# Shaping a minibinder against a DUF192 protein

The target was a DUF192 domain-containing protein from Alphaproteobacteria. Its binding site combined strands, loops and part of a helix, with aromatic and aliphatic side chains lying among charged ones.

Target sequence: MIRRAASHIAAVALWVVTTSGLATAACSRDHVDLRGPWGQARFSVEVVDTPETRAQGLMHRKSLPARSGMLFIYEEPQRVAFWMKNTLIPLDMIFVEADGVVSHIHKNALPGDLTPIPGGDQVLVVLEVNAGIVETYGISVGTEMRHEVFSSEAAKWPC

Starting binder, 91 residues: MEELEELYEELFELAYKVYKKHDPDLDEEKFIEFGGWVIHALIYKEMKKRGYSDEEIAEAEDLLDEKFAEYPLPYDQPNLDFYEEVEKELE

Here is the predicted structure of the unmutated complex.
Amino acid sequence: MIRRAASHIAAVALWVVTTSGLATAACSRDHVDLRGPWGQARFSVEVVDTPETRAQGLMHRKSLPARSGMLFIYEEPQRVAFWMKNTLIPLDMIFVEADGVVSHIHKNALPGDLTPIPGGDQVLVVLEVNAGIVETYGISVGTEMRHEVFSSEAAKWPC
Amino acid sequence: MEELEELYEELFELAYKVYKKHDPDLDEEKFIEFGGWVIHALIYKEMKKRGYSDEEIAEAEDLLDEKFAEYPLPYDQPNLDFYEEVEKELE
């Protein structure tokens, strides 16, 4: 007489909860994403969105981290120009319209150069990063930016 | 530098005249609040044109910043339309 060991097949309903190990892919105030034919990149940003904070910008800063920048946000699309007054580090400037598309790039802005740098006529956002970043990544006009500032209706790359 | 101060006064009067043409209600106090950077940029351009050294230009900027100590600095980025208009009037 063979004792049937009742193997409790615990129907382990393995609820494989796939935690989608979703990175922080969501938009936030404190980073921007850029994409284009060259690839994708994320930059940590300090946002300046008042006349006073925009005017100060990166003045007197002695350095930026390699994957960091300053994000200038205007209340509405407008004609902008930038300068390097009291700016100690060389910068690349990336000018972005309300649909999140890069419309103009100024590379290697010189510290202390007060010559106005035209940014375009319909600029909503400007990203300043260390000089050389645009060339290193191959960032070009037509690059798409993702950030919470762009309306979901207008954005080419919505959150 | 007496020459620089005379240049500043000339550029101030010219820039104010140009801005007031586009905004007849503009007064001098209001102009100083936002027009100052145009004067800084034009002085920088003129000093470069005259062949001043980077050190002389930096000293001039320090002097100009002292002159604006009584007035609010421009709190936004340059207004390119007015810069270009003032620049045309210098020609």
């Amino acid at each position: 007489m063979i004792r049937r060991a009742a193997s409790h097949i615990a129907a382990v309903a393995l609820w494989v909860v796939t935690t989608s190990g979703l990175a922080t892919a969501a938009c936030s105030r404190d980073h921007v994403d850029l994409r284009g034919p060259w690839g994708q990149a994320r930059f940590s940003v300090e946002v300046v969105d008042t006349p006073e904070t925009r005017a100060q910008g990166l003045m007197h800063r002695k350095s930026l981290p390699a994957r960091s920048g300053m994000l200038f946000i205007y209340e509405e699309p407008q004609r902008v120009a930038f300068w390097m007054k009291n700016t100690l580090i060389p910068l690349d400037m990336i000018f972005v319209e309300a649909d999140g598309v890069v419309s103009h790039i100024h590379k290697n802005a010189l510290p202390g150069d007060l010559t106005p740098i035209p940014g375009g006529d319909q600029v909503l956002v400007v990203l300043e990063v260390n000089a050389g970043i645009v060339e290193t990544y191959g960032i070009s006009v037509g690059t798409e930016m993702r950030h919470e500032v762009f309306s979901s209706e207008a954005a080419k790359w919505p959150c | 530098m007496e020459e620089l101060e005379e240049l500043y006064e000339e550029l101030f009067e010219l820039a104010y005249k140009v801005y007031k043409k586009h905004d007849p209600d503009l007064d001098e106090e209001k102009f100083i609040e936002f027009g100052g950077w145009v004067i800084h940029a034009l002085i920088y351009k003129e000093m470069k044109k005259r062949g001043y050294s980077d050190e002389e230009i930096a000293e001039a900027e320090d002097l100009l910043d002292e002159k604006f100590a009584e007035y609010p600095l421009p709190y936004d980025q340059p207004n390119l339309d007015f810069y270009e208009e003032v620049e045309k009037e210098l020609e």

All structures and binding changes described here were computed predictions, not experimental observations. Each variant was made from the incumbent, the best design up to that point, and compared with it. Substitutions always refer to the binder.

## The face of helix 2

The first variant combined W37K and Y44L in helix 2. W37 had rested on target W83 and P116, while Y44 had touched target L114 and hydrogen-bonded to D113. Predicted affinity decreased sharply. No reliable binding pose emerged, plausibly because both aromatic contacts were removed together.

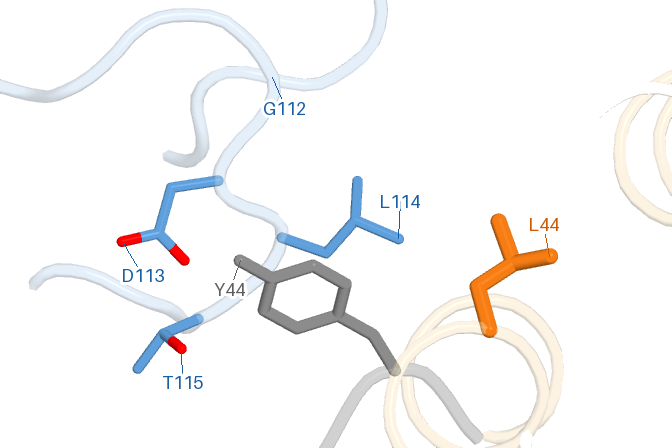
Y44L near target D113, L114 and T115, with the old side chain gray, the new one orange and target residues blue. Each close-up shows one of several predicted models, with close polar atoms joined by dashes; the description keeps to bonds found in a majority of the models.

H40Y replaced a histidine on the same helix that lay against target W83. It was predicted to stabilize the complex and was kept. The tyrosine also reached target K85 and L114, suggesting that its larger ring covered more of the surface.

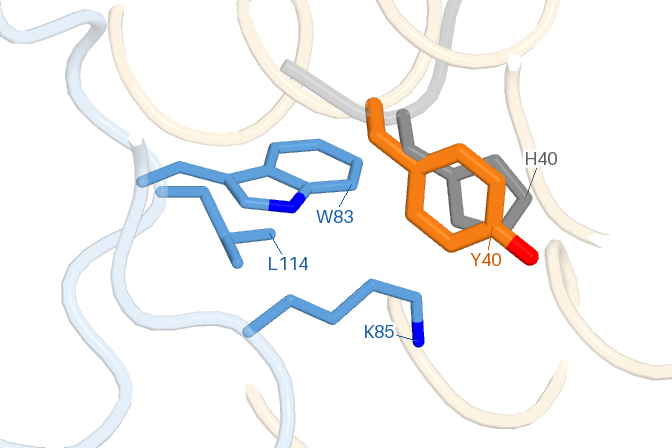
H40Y beside target W83, K85 and L114.

Next, W37I altered the contact with target W83 and P116, while L80D replaced a helix 4 leucine touching target R79, A81 and P118. This was expected to be a much weaker binder. It could not be placed confidently, perhaps because both positions lost nonpolar surface.

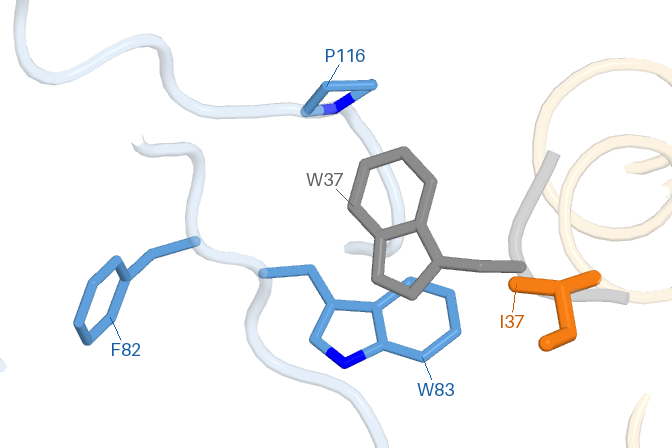
W37I, overlaid on the earlier pose, with target F82, W83 and P116.

## The loop and its flanking helices

D76E and Q77L changed the loop between helices 3 and 4. D76 had touched target P51 and formed a salt bridge with R54; Q77 had contacted target V80 and hydrogen-bonded to Y74 and the A81 backbone. Predicted affinity increased greatly, and both were carried forward.

E76 kept the salt bridge, reached target F82 and took over hydrogen bonding to target Y74. L77 paired its backbone with target A81 and nestled against F82, W83 and P116. The longer acid may have handled the polar contacts while leucine filled a hydrophobic patch, though neither was tested alone.

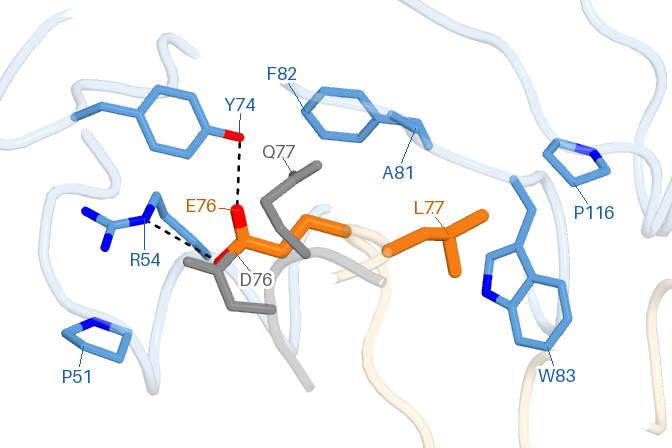
D76E and Q77L among target R54, Y74, A81, F82, W83 and P116.

A41L came with P74L. A41 had touched target P116, and P74 had rested on target A55 with a backbone hydrogen bond to W83. The pair was predicted to destabilize the complex substantially. L41 reached target L114, but L74 left A55, and binder Y44 lost its grip on target D113 and L114. Extra bulk at 41 may have crowded that tyrosine out.

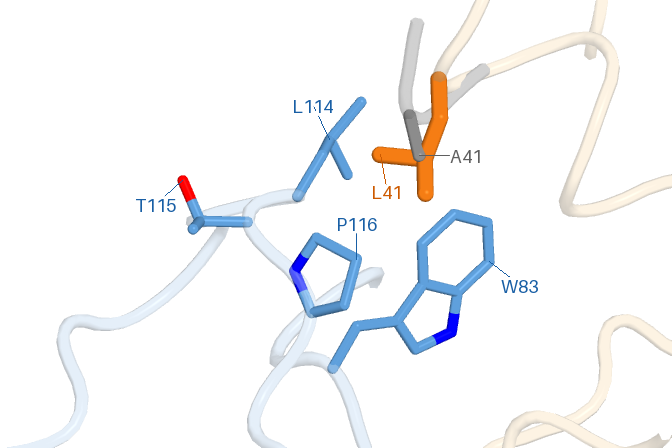
A41L near target W83, L114 and P116.

L80K put a lysine where leucine had met target R79, A81 and P118. A large decrease in predicted affinity followed. No dependable pose was found; a positive charge probably suited neither the nonpolar patch nor the arginine.

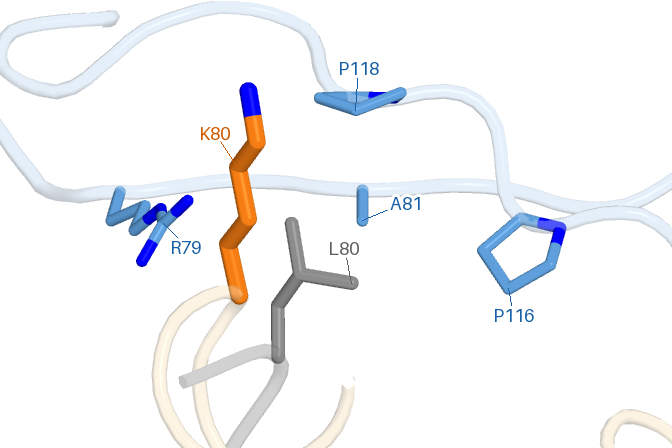
L80K, overlaid on the earlier pose, with target R79, A81, P116 and P118.

L73Y replaced a loop leucine lying against target W83 and K85. Expected to be a stronger binder, this variant became the incumbent. Y73 only grazed target M59 and W83, so its own contacts did not explain the gain. Binder Y75, however, now packed against target W83 and paired backbones with it, suggesting a better-seated loop.

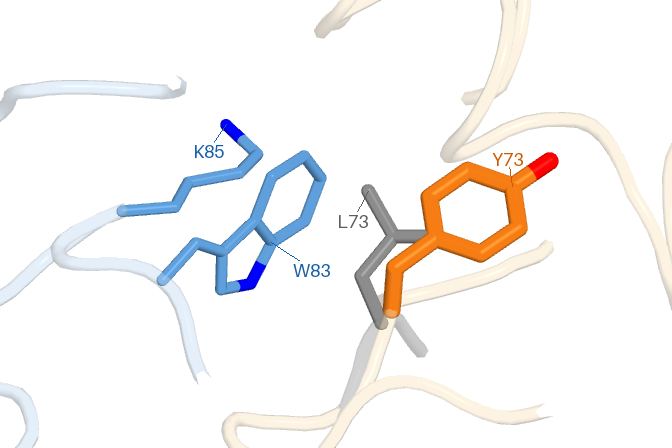
L73Y beside target W83 and K85.

D23N, W37F, Y73I and L77V arrived together. D23 had made no lasting contact, W37 had touched target W83 and P116, Y73 had grazed target M59 and W83, and L77 had occupied the patch around target F82. Predicted affinity decreased. V77 kept the leucine's partners and I73 met target W83 and K85, but F37 lost P116 and binder Y75 lost its backbone bond to W83. Either loss could have contributed.

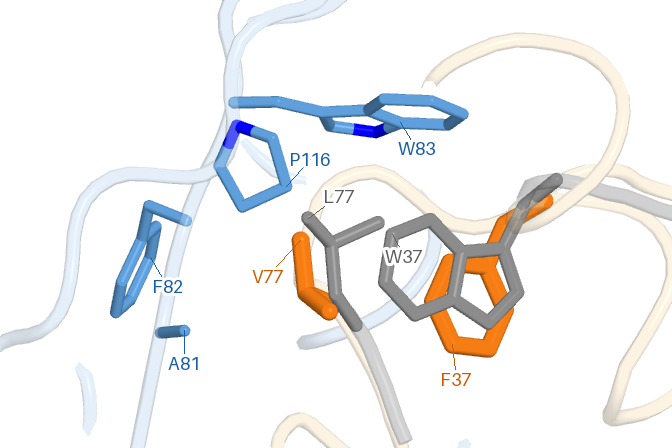
L77V and W37F with target A81, F82, W83 and P116.

## Contacts from helices 3 and 4

E61V replaced a helix 3 glutamate that formed a salt bridge with target K85 and touched L114. The substitution was predicted to destabilize the complex severely. Valine scarcely reached either residue, the binder shifted, and its P74 lost contact with target A55 and W83. The charge pair probably helped hold the binder in register.

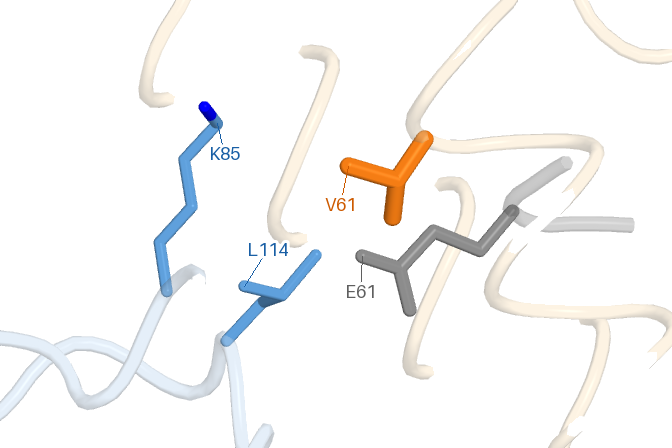
E61V near target K85 and L114.

L80K was then tried on the current incumbent, whose leucine touched target R79, A81, P116 and P118. Predicted affinity again decreased steeply. As before, no credible pose emerged, consistent with this patch disfavoring charge.

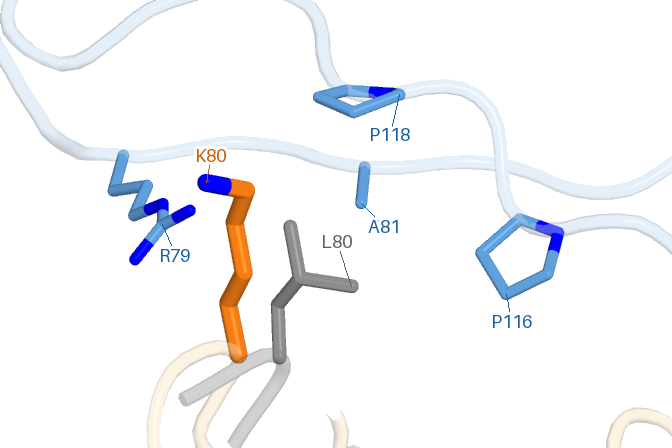
L80K, laid onto the incumbent's pose, with target R79, A81, P116 and P118.

## Around loop positions 72 to 77

The next variant combined D62E, P72E, Y75H and L80I. D62 and P72 had lacked steady contacts, and L80 had occupied the patch beside target R79. Y75 had paired backbones with target A55 and W83, sat among M59, F72 and F82, and hydrogen-bonded to E128. Predicted affinity increased, and all four were retained.

E72 now touched target M59 and hydrogen-bonded to H60 and N86. H75 preserved the tyrosine's hydrogen bonds and added another to the target W83 backbone. E62 stayed uninvolved, I80 lost target P118, and binder E76 lost its hydrogen bond to target Y74. The new polar contacts likely outweighed these losses, but no substitution could be credited individually.

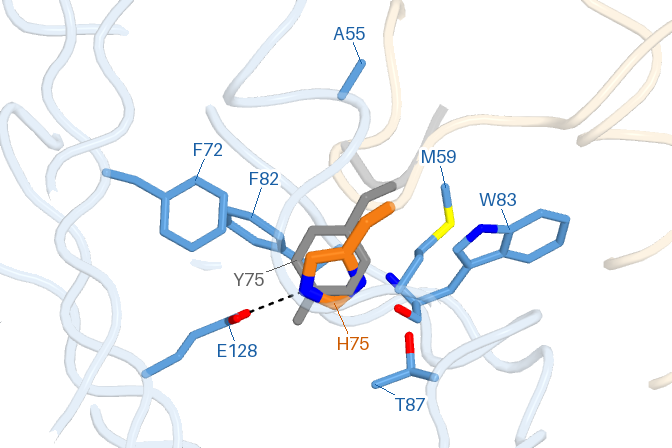
Y75H among target A55, M59, F72, F82, W83 and E128.

E72Y replaced the glutamate bonded to target H60 and N86, while Y83V replaced a helix 4 tyrosine resting on target P116. The result was expected to be a far weaker binder. Y72 touched only target A55, V83 made no steady contact, and binder E84 lost its salt bridge to target R79. Both the loop and the helix appeared to have loosened.

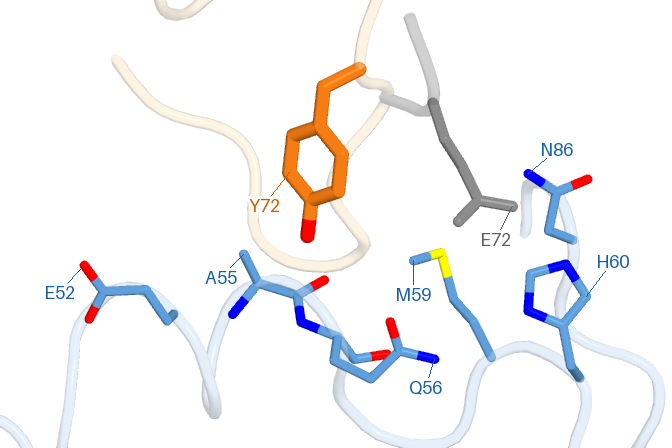
E72Y with target A55, M59, H60 and N86.

E76V and E84Y removed acids paired with target R54 and R79, respectively. Predicted affinity was essentially unchanged, and the incumbent stayed. V76 lay against target R54, F72 and F82, while Y84 brushed target P118. Either these salt bridges contributed little or new nonpolar packing offset their loss.

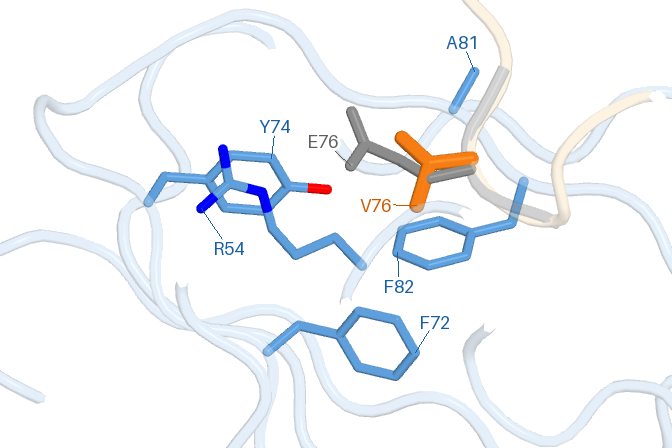
E76V near target R54, F72, Y74 and F82.

H75L was paired with I80Q. H75 had hydrogen-bonded to target A55, W83 and E128, and I80 had touched target R79, A81 and P116. Together they were predicted to destabilize the complex greatly. L75 contacted only target W83, Q80 kept only A81, and binder E72 lost its hydrogen bonds, suggesting that the loop had come unseated.

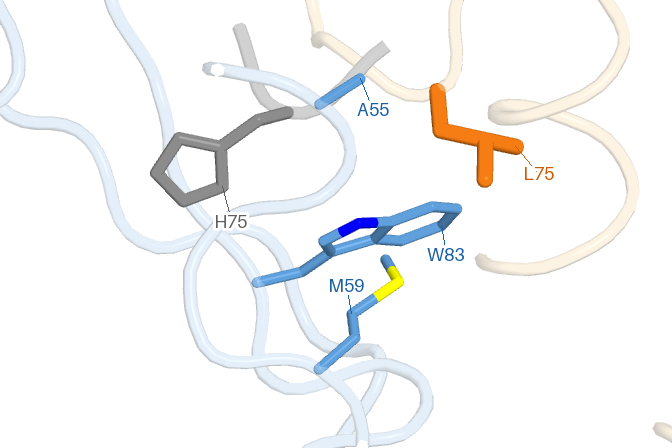
H75L, with the old binder laid onto the new pose, near target A55, M59 and W83.

H75V changed only that histidine, in its pocket beside target F72, F82 and E128. Predicted affinity decreased dramatically. The binder could not be positioned reliably, probably because valine offered neither a ring nor side-chain hydrogen bonding.

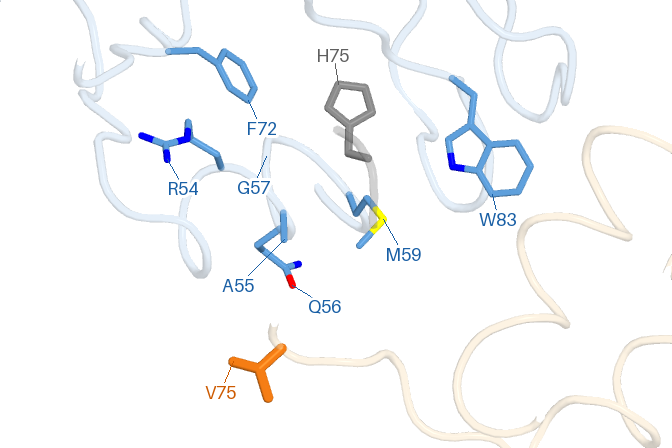
H75V, overlaid on the earlier pose, with target A55, M59, F72 and W83.

E61L, H75Y, E76N and L77W changed residues that had engaged target K85, E128, R54 and the F82 patch, respectively. This combination was expected to bind much more weakly. The pose moved, the salt bridges to K85 from position 61 and to R54 from position 76 disappeared, Y75 touched only target A55, and W77 lacked the backbone bond to target A81. Since tyrosine had fitted at 75 earlier, the lost acid at 61 or the bulky tryptophan seemed likelier causes.

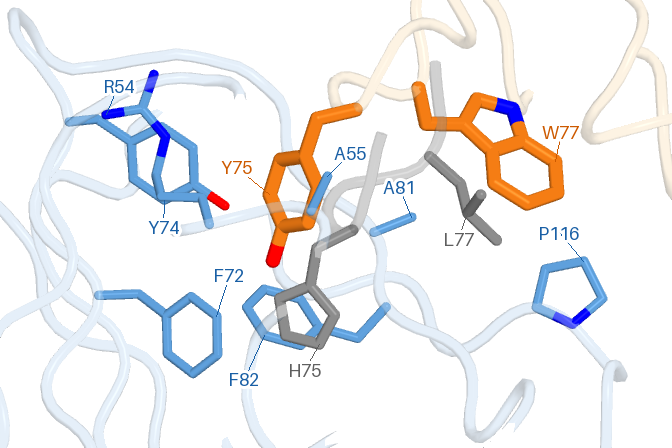
H75Y and L77W, with the old binder laid onto the new pose, near target A55, A81, F82 and P116.

## Helix 2 and the target's D113 loop

Y44R replaced the tyrosine that hydrogen-bonded to target D113 and leaned on L114. It was predicted to destabilize the complex strongly. Despite its complementary charge, arginine only skimmed target D113 and T115, and binder E61 lost its salt bridge to target K85. The ring's fit apparently mattered more than charge.

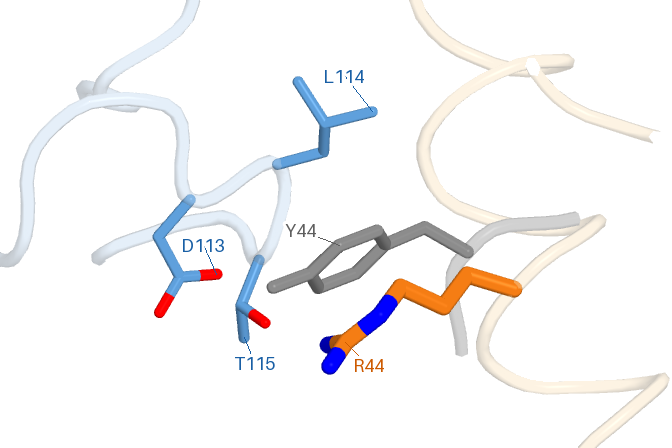
Y44R beside target D113, L114 and T115.

## The whole interface

The best design carried H40Y, D62E, P72E, L73Y, Y75H, D76E, Q77L and L80I. Its interface was confidently modelled, and its predicted affinity was far higher than the starting binder's.

Final sequence: MEELEELYEELFELAYKVYKKHDPDLDEEKFIEFGGWVIYALIYKEMKKRGYSDEEIAEAEELLDEKFAEYEYPHELPNIDFYEEVEKELE

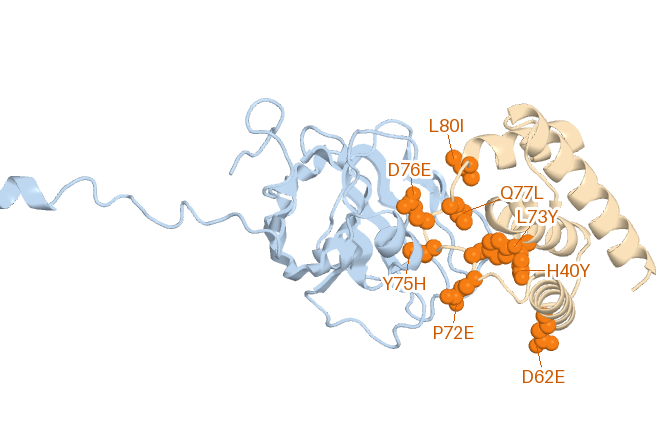
The final complex, with the target pale blue, the binder pale orange and side chains that differ from the start as orange spheres.

The predictions favored aromatic residues at binder positions 37, 40 and 44, covering target W83 and L114, and a glutamate at 61 facing target K85. In the binder's loop, they favored backbone pairing with target A55, A81 and W83, supported by a hydrogen-bonding ring at 75 near target E128, leucine at 77, and glutamate at 72 beside target H60 and N86. Binder position 80 suited leucine or isoleucine, while the acids at 76 and 84 appeared replaceable.

They disfavored charge at 80, arginine at 44, and valine at 61 or 75. Variants with several substitutions also argued, less directly, against shrinking binder residues 37 or 83, enlarging 41, or placing tryptophan at 77.